Researcher: How does an antibody grip a patch of greasy side chains and exposed backbone, edged with arginines? That is the problem on this target, a bacteriophage CI repressor N-terminal domain-containing protein from Desulfovibrio.

The target sequence is: MDNQNFDEQMGRIKLITGKRTQVELADLLGVKQSSISDAKRRGSIPANWLIVLMRLNCANPEWILTGNGPLFVSFSPIRPLYKTEDEEADYKAKEKVLRQLPTRMLAEELVRRISIS

The starting antibody Fv is: VH: DVQLQESGPSLVKPSQTLSLTCSVTGDSITGSLQSWIRKFPGNRLEYMGFVFGKTTKSYNPSLKSRISITRDTSKNQYYLDLNSVTTEDTATYYCANGLFEYWGQGTLVTVSA VL: DIVLTQSPATLSVTPGNSVSLSCRASQSVSILLHWYQQKSHESPRLLIKYASERESGIPSRFSGSGSGTDFTLSINSVETEDFGMYFCQQILNNVFTFGGGTKLEIK

Predicted complex (target, then binder):
Amino acid sequence: MDNQNFDEQMGRIKLITGKRTQVELADLLGVKQSSISDAKRRGSIPANWLIVLMRLNCANPEWILTGNGPLFVSFSPIRPLYKTEDEEADYKAKEKVLRQLPTRMLAEELVRRISIS
Amino acid sequence: DVQLQESGPSLVKPSQTLSLTCSVTGDSITGSLQSWIRKFPGNRLEYMGFVFGKTTKSYNPSLKSRISITRDTSKNQYYLDLNSVTTEDTATYYCANGLFEYWGQGTLVTVSA
Amino acid sequence: DIVLTQSPATLSVTPGNSVSLSCRASQSVSILLHWYQQKSHESPRLLIKYASERESGIPSRFSGSGSGTDFTLSINSVETEDFGMYFCQQILNNVFTFGGGTKLEIK
């Protein structure tokens, strides 16, 4: 049951990315092939894979995990409610910093925020 | 490798149901999106909808009450049913698979009394 | 509804020259925009995925750029086989709409 669910999740990842082999997928995700095999053994998709796929393909993690919802999400900022050029510049500067952060750091911060709210 | 072919009637009368079949060879449709797209006279493309897996469907809202897309994984086929057609449904109908990497050749369907 | 507006409607070019085709979305679609070529009597052919990723087998003279609402397909040194229709498509929200197309024709 866990391996069947994992295989379906991997199928959705392969659909979104167009990658057909573990080598190709590992290269896309920036991991070793053994990391793919380890995930299969555990029966779970690592959270950092979901972040990479969101960044590269706008993939919806909920859809990857469950098959429900839209395939994609927008990763442009939610249309910011800034009223002036100064507010826009401030938002763009923060966005630039976010793009430079390591993926693992962003994933950990997202988990922290969800847990606190 | 992957090939798609549409089949069905080329002429349908108004108020009838347009039914088309997409036959896929070279890969299984399981685990992919099965989509229908049509091209009207004047070269306008319209996305009609898709199915994915057993329960996931997405239809163009303009067609929502008239369209049904179904599949048969044992035959590696999927189907379009468009109810209550009018002359405005005259178009070339395409099936597509995956994220639109693979397309059928298209089939012209004319709706005429 | 997300509307994609392609311009120009028709673009005449002498082979060997370069062109750019525009697609503008009525709201942000992030990078969720694909480009297709359709020649006379043929099915659409996927050229560019996710705004800028060239599909396997597509010549390097095709490139895509943009994000949000403004997207460009560029063809460097147009060849005679490149003439035909070009469509953009957005794939946000599981309703995958197409632009009206740009006809690329010989000048």

Modeller: Every structure and outcome here is a computed prediction, with no assay behind it. Binder residues are marked heavy or light and numbered sequentially along each chain, not by an antibody scheme. Each round is compared with the reference, the best design so far.

Researcher: Does the binder do better or worse with aspartate in place of light Ile31 and isoleucine in place of light Leu32?

Modeller: Worse; predicted binding drops. Both original residues rest against target Cys58. Afterwards the aspartate only grazes it, the isoleucine keeps just target Phe72, and the pose shifts. New contacts elsewhere apparently fail to repay the lost nonpolar cover.

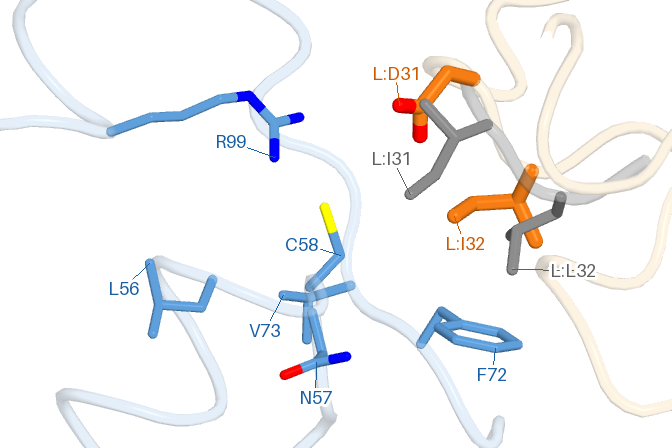
Aspartate in place of light Ile31 and isoleucine in place of light Leu32, with old side chains gray, new ones orange, and target residues, including Cys58 and Phe72, blue. Throughout, dashed lines are the polar contacts of just the one model drawn; the description keeps to bonds found in a majority of the models.

Researcher: Is aspartate in place of heavy Gly31, with alanine in place of light Ser30, harmful or helpful?

Modeller: Neither; the prediction is roughly neutral, so the reference stays. Both positions only skim the target before and after, which may explain the tolerance.

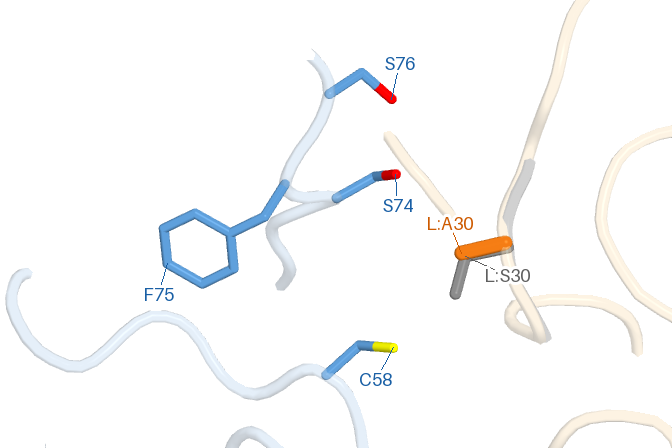
Alanine in place of light Ser30, with target Cys58, Ser74 and Phe75.

Researcher: Assess whether serine in place of light Tyr50 and phenylalanine in place of light Ile91 damage binding.

Modeller: They don't; modelled binding improves, and both carry forward. Serine gives up the tyrosine's hydrogen bond to the target's Ile16 backbone and its contacts with Asn57 and Phe72, while heavy Leu99 loses target Leu15. Light Phe91 meets target Phe72, as isoleucine did. Ring-to-ring packing may outweigh the losses, but neither edit is tested alone.

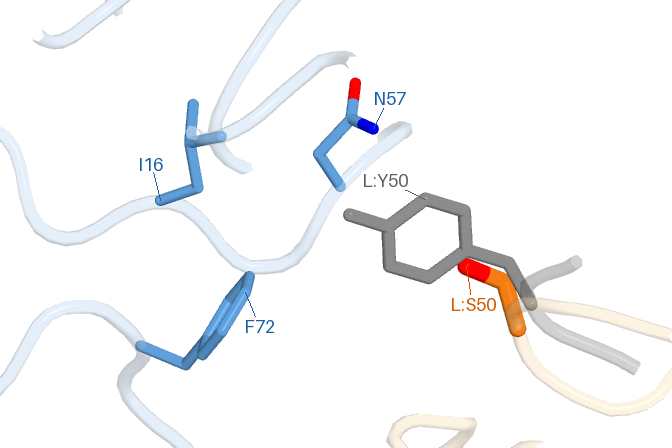
Serine in place of light Tyr50, with target Ile16, Asn57 and Phe72.

Researcher: With glutamate in place of heavy Thr56 and aspartate in place of light Asn93, would binding get stronger?

Modeller: No, it is expected to weaken. Glutamate gains a salt bridge to target Arg12 and keeps a hydrogen bond to target Trp63, but loses threonine's packing against that ring and its bond to the target's Gly67 backbone. The aspartate loses asparagine's contact with target Ser117. Stripping water from the new charges may cost more than the bridge returns.

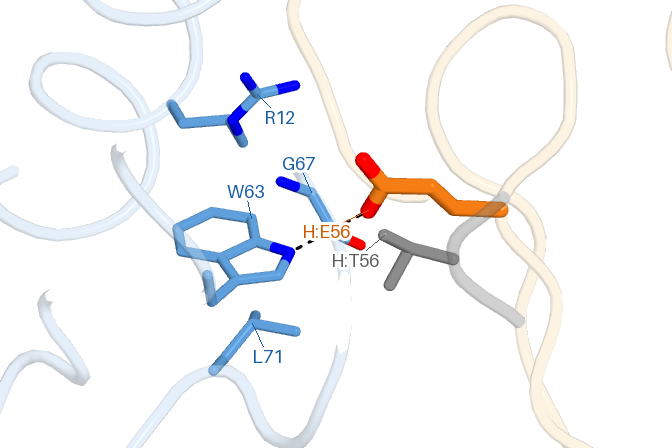
Glutamate in place of heavy Thr56, with target Arg12, Trp63 and Gly67.

Researcher: I'm considering ordering isoleucine in place of heavy Phe52 with arginine in place of heavy Gly98. Better or worse?

Modeller: Far worse, by prediction. Phenylalanine lies against the target's Arg12, Leu15 and Trp63, and glycine brushes that leucine. The variant cannot be placed reliably, so blaming the missing ring or the bulky charge is conjecture.

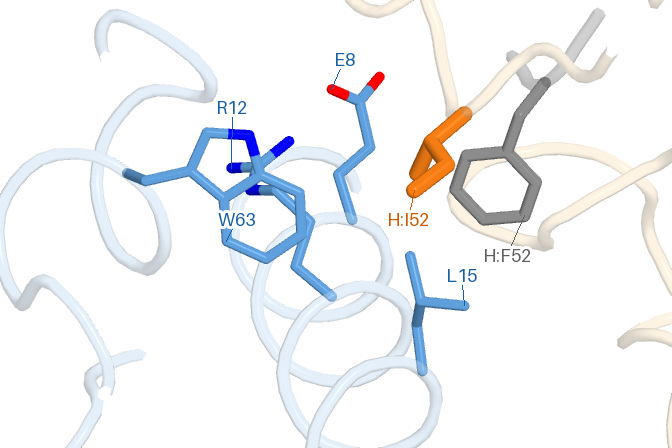
Isoleucine in place of heavy Phe52, with target Arg12, Leu15 and Trp63.

Researcher: Do histidine in place of heavy Phe52 and valine in place of heavy Leu99 help or harm?

Modeller: They harm the modelled complex greatly. Histidine retains only target Trp63, and valine trades target Ile16 for Leu15. The smaller side chains probably cover this nonpolar surface poorly, although heavy Tyr102 gains a hydrogen bond to target Arg20.

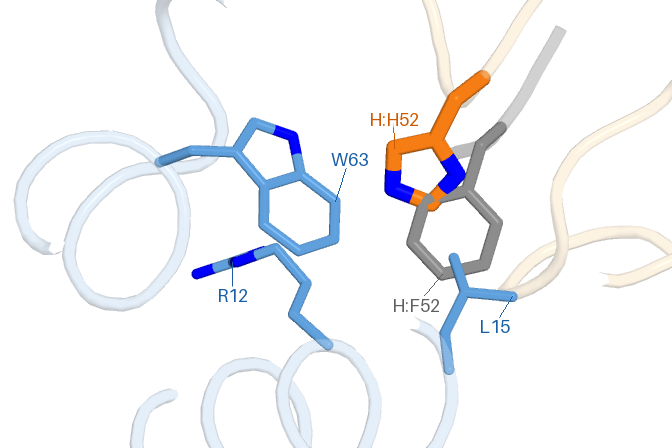
Histidine in place of heavy Phe52, with target Arg12, Leu15 and Trp63.

Researcher: Do tryptophan in place of heavy Phe50 and tyrosine in place of heavy Thr56 damage binding?

Modeller: They do; predicted binding suffers badly. In the reference, phenylalanine touches target Leu71, and threonine hydrogen-bonds to the target's Trp63 and Gly67 backbone. Larger rings might crowd this area, but no trustworthy arrangement emerges to show it.

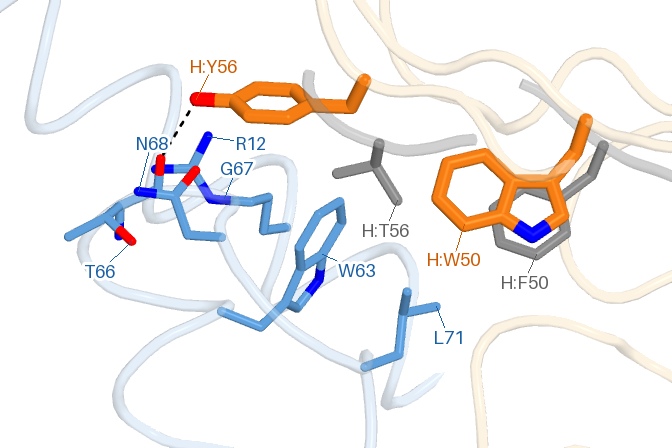
Tryptophan in place of heavy Phe50 and tyrosine in place of heavy Thr56, with target Trp63, Gly67 and Leu71.

Researcher: Would threonine in place of heavy Gly31 and tyrosine in place of heavy Glu101 strengthen binding?

Modeller: No, computed binding weakens instead. Threonine loses glycine's faint touch on target Leu15, while tyrosine reaches target Gly18 where glutamate had no steady partner. These contacts don't explain the drop.

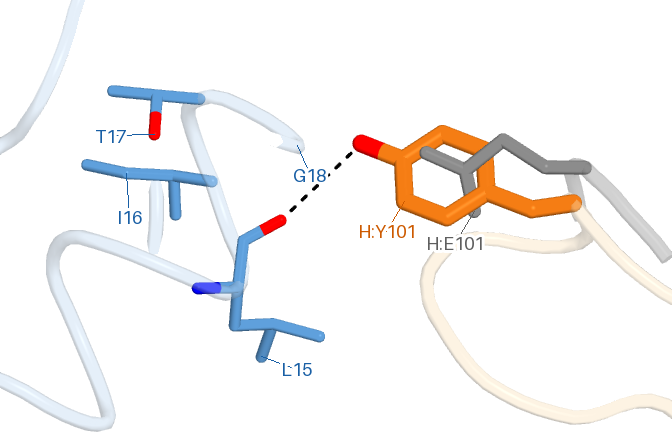
Tyrosine in place of heavy Glu101, with target Thr17 and Gly18.

Researcher: Is leucine in place of heavy Gly26, with phenylalanine in place of heavy Leu99, better or worse?

Modeller: Neither; predicted binding is about the same, and neither edit is kept. Heavy position 26 stays off the target. Phenylalanine exchanges the target's Ile16 for its Leu15, Leu71 and Phe72, so wider contact need not mean a better design.

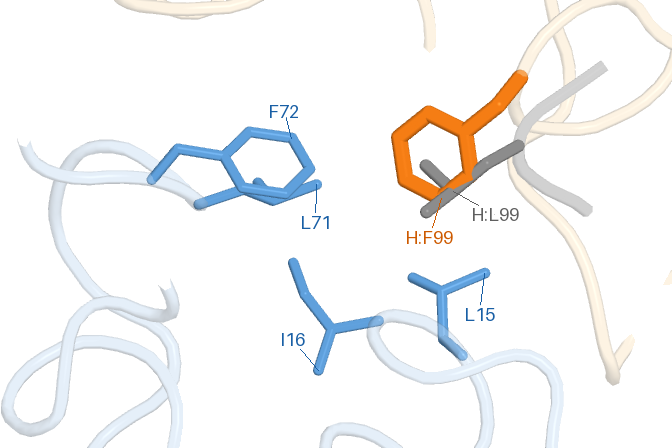
Phenylalanine in place of heavy Leu99, with target Leu15, Ile16, Leu71 and Phe72.

Researcher: Is tyrosine in place of heavy Phe52, with tyrosine in place of light Ser50, harmful or helpful?

Modeller: Helpful in the prediction, and both join the reference. Heavy Tyr52 gives up target Leu15 but keeps a ring against target Arg12 and Trp63, adding a hydrogen bond to that arginine. The restored light Tyr50 regains the target's Ile16 backbone, Asn57 and Phe72. The pose shifts, with light Lys49 bonding to the target's Thr17 backbone and heavy Thr56 losing its bond to target Trp63. Either tyrosine may help by combining packing with hydrogen bonding.

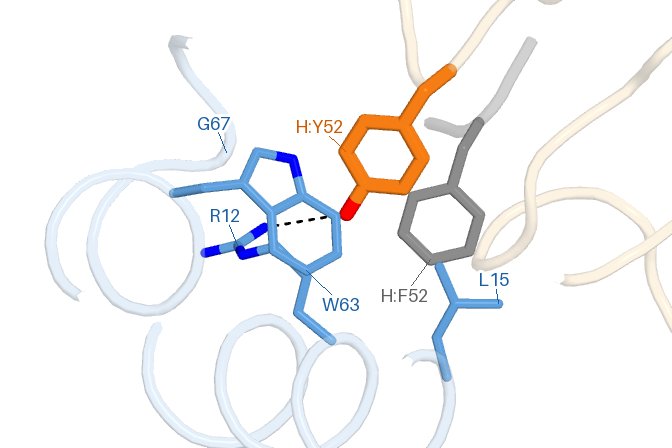
Tyrosine in place of heavy Phe52, with target Arg12, Leu15 and Trp63.

Researcher: Assess whether isoleucine in place of heavy Leu99 and valine in place of light Leu92 damage binding.

Modeller: They do; modelled binding suffers. Isoleucine leaves the target's Ile16 and Phe72 for its Leu15, and valine loses target Ser74. Branching close to the backbone may limit their reach. A new salt bridge from light Glu53 to target Lys19 does not rescue the pair.

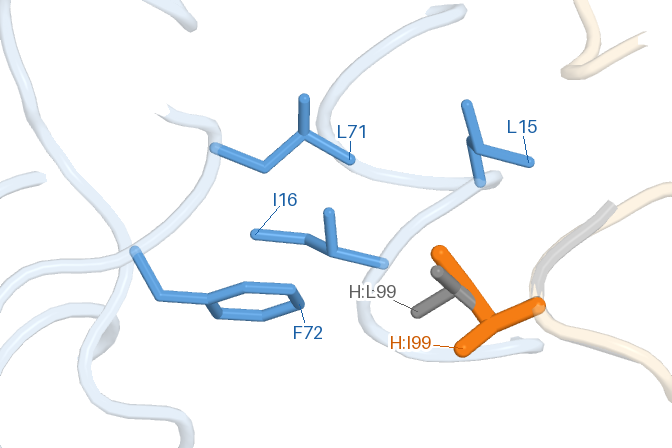
Isoleucine in place of heavy Leu99, with target Leu15, Ile16 and Phe72, the old binder overlaid on the new pose.

Researcher: If the binder carried phenylalanine in place of light Leu32 and tyrosine in place of light Phe91, would it bind more strongly?

Modeller: No, it is predicted to weaken sharply. Light position 32 moves from the target's Cys58 and Phe72 to its Leu56 and Asn57. Light Tyr91 still meets target Phe72, but the pose shifts, pulling light Ile31 off target Cys58 and light Tyr50 off target Phe72. Extra bulk plausibly disrupts this cluster.

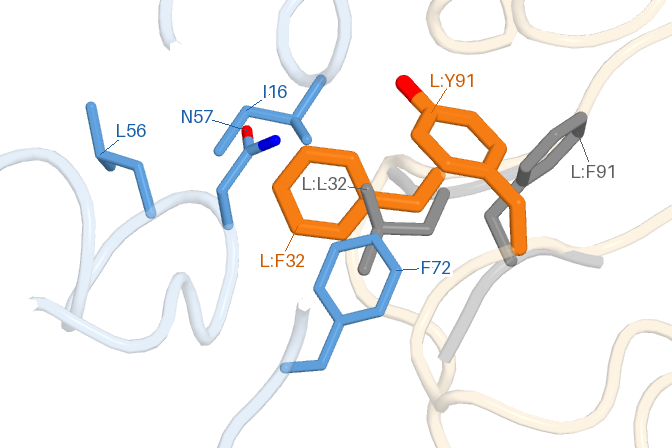
Phenylalanine in place of light Leu32 and tyrosine in place of light Phe91, with target Leu56, Asn57 and Phe72, the old binder overlaid on the new pose.

Researcher: Is binding better or worse with alanine in place of heavy Ser32 and valine in place of light Leu32?

Modeller: Worse; computed binding drops. Heavy position 32 still grazes target Leu15, and valine still meets target Cys58 and Phe72. The shorter side chain may fit less snugly, but the unchanged partners leave the cause open.

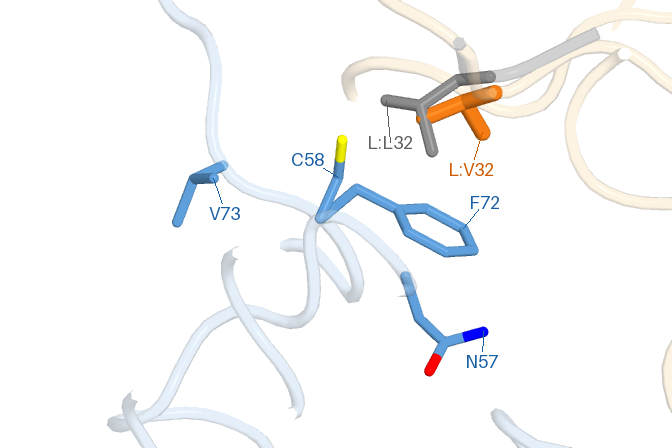
Valine in place of light Leu32, with target Cys58 and Phe72.

Researcher: Do threonine in place of heavy Ser32 and leucine in place of heavy Gly98 help or harm?

Modeller: They harm predicted binding. Threonine, like serine, only brushes target Leu15, while leucine turns glycine's faint touch there into real packing. That doesn't account for the loss; perhaps the loop needs glycine's small size or flexibility.

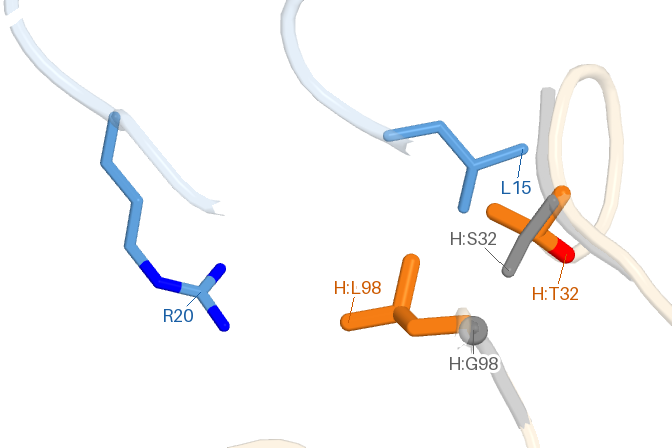
Threonine in place of heavy Ser32 and leucine in place of heavy Gly98, with target Leu15 and Arg20.

Researcher: Do asparagine in place of light Ser30 and leucine in place of light Phe91 damage binding?

Modeller: They don't; predicted binding improves, and both enter the reference. Asparagine settles against target Cys58, which serine hardly reached. Leucine maintains the contact with target Phe72, so a ring seems unnecessary there. Either edit could supply the gain.

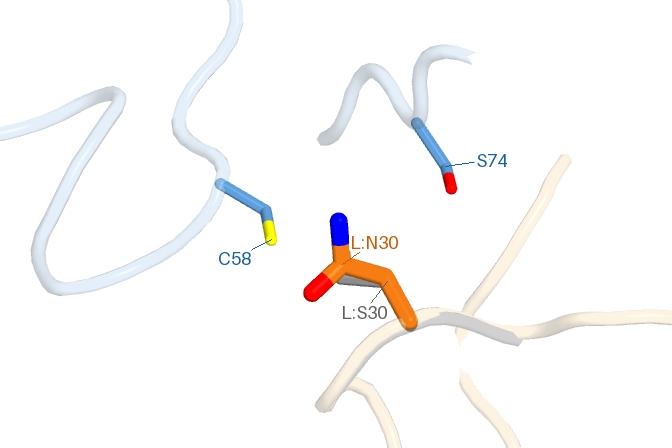
Asparagine in place of light Ser30, with target Cys58 and Ser74.

Researcher: Would arginine in place of light Tyr50 and valine in place of light Leu91 strengthen binding?

Modeller: No, modelled binding becomes far weaker. Arginine keeps target Asn57 but loses the target's Phe72 and Ile16 backbone. Valine still touches that phenylalanine. A charge beside a nonpolar patch and a shorter side chain within it may both cost.

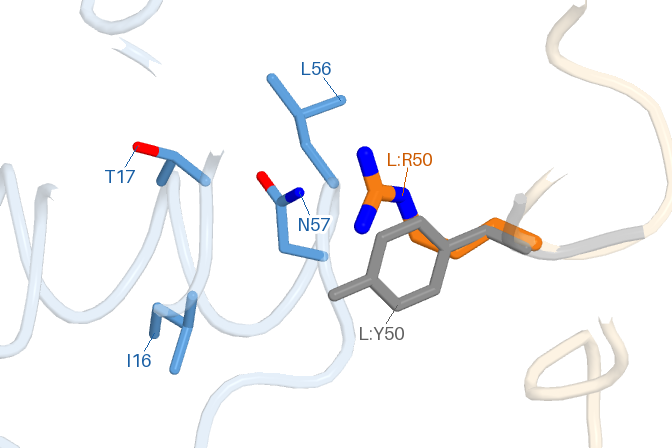
Arginine in place of light Tyr50, with target Ile16 and Asn57, the old binder overlaid on the new pose.

Researcher: Is alanine in place of heavy Gly31, with glutamine in place of light Leu91, better or worse?

Modeller: Worse; expected binding drops. Alanine stays marginal, and glutamine keeps leucine's partner, target Phe72, though a polar amide probably suits that ring less. Heavy Leu33 also loses target Leu71, while light Glu53 gains a salt bridge to target Lys19.

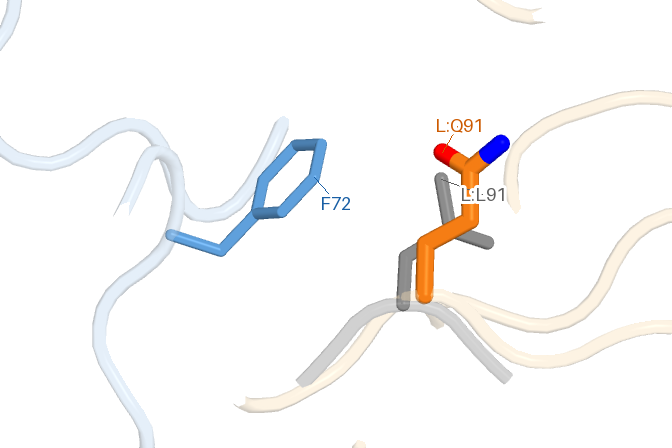
Glutamine in place of light Leu91, with target Phe72.

Researcher: Which design is best overall?

Modeller: The one with tyrosine in place of heavy Phe52, asparagine in place of light Ser30 and leucine in place of light Ile91, with light Tyr50 restored. Its predicted binding is far better than the start's, and its interface is modelled with confidence.

Its sequence is: VH: DVQLQESGPSLVKPSQTLSLTCSVTGDSITGSLQSWIRKFPGNRLEYMGFVYGKTTKSYNPSLKSRISITRDTSKNQYYLDLNSVTTEDTATYYCANGLFEYWGQGTLVTVSA VL: DIVLTQSPATLSVTPGNSVSLSCRASQSVNILLHWYQQKSHESPRLLIKYASERESGIPSRFSGSGSGTDFTLSINSVETEDFGMYFCQQLLNNVFTFGGGTKLEIK

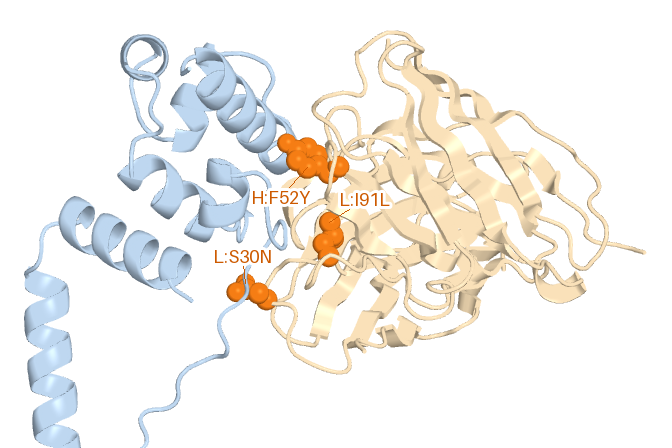
The whole final complex, with the target pale blue, the binder pale orange and side chains that differ from the start as orange spheres.

Researcher: What does this target want from a binder?

Modeller: The edits come in pairs, so single-position preferences are inferences. The predictions favor nonpolar cover around target Phe72, from leucines at light 32, light 91 and heavy 99, where phenylalanine also seems tolerated. Light Asn30 and Ile31 cover target Cys58, light Leu92 meets target Ser74, and heavy Leu33 spans target Leu15 and Leu71.

They also favor packing combined with hydrogen bonds: heavy Tyr52 at target Arg12 and Trp63, light Asn94 at the target's Leu71 backbone, and light Tyr50 at its Ile16 backbone, though one improved design does without that tyrosine.

They argue against losing the six-membered ring at heavy 52, enlarging heavy Gly98 or Thr56, replacing light Leu32, putting valine or isoleucine at heavy 99, adding polarity at light 91, or placing charge at light 31 or 50. A new salt bridge is no reason in itself to give up close nonpolar packing.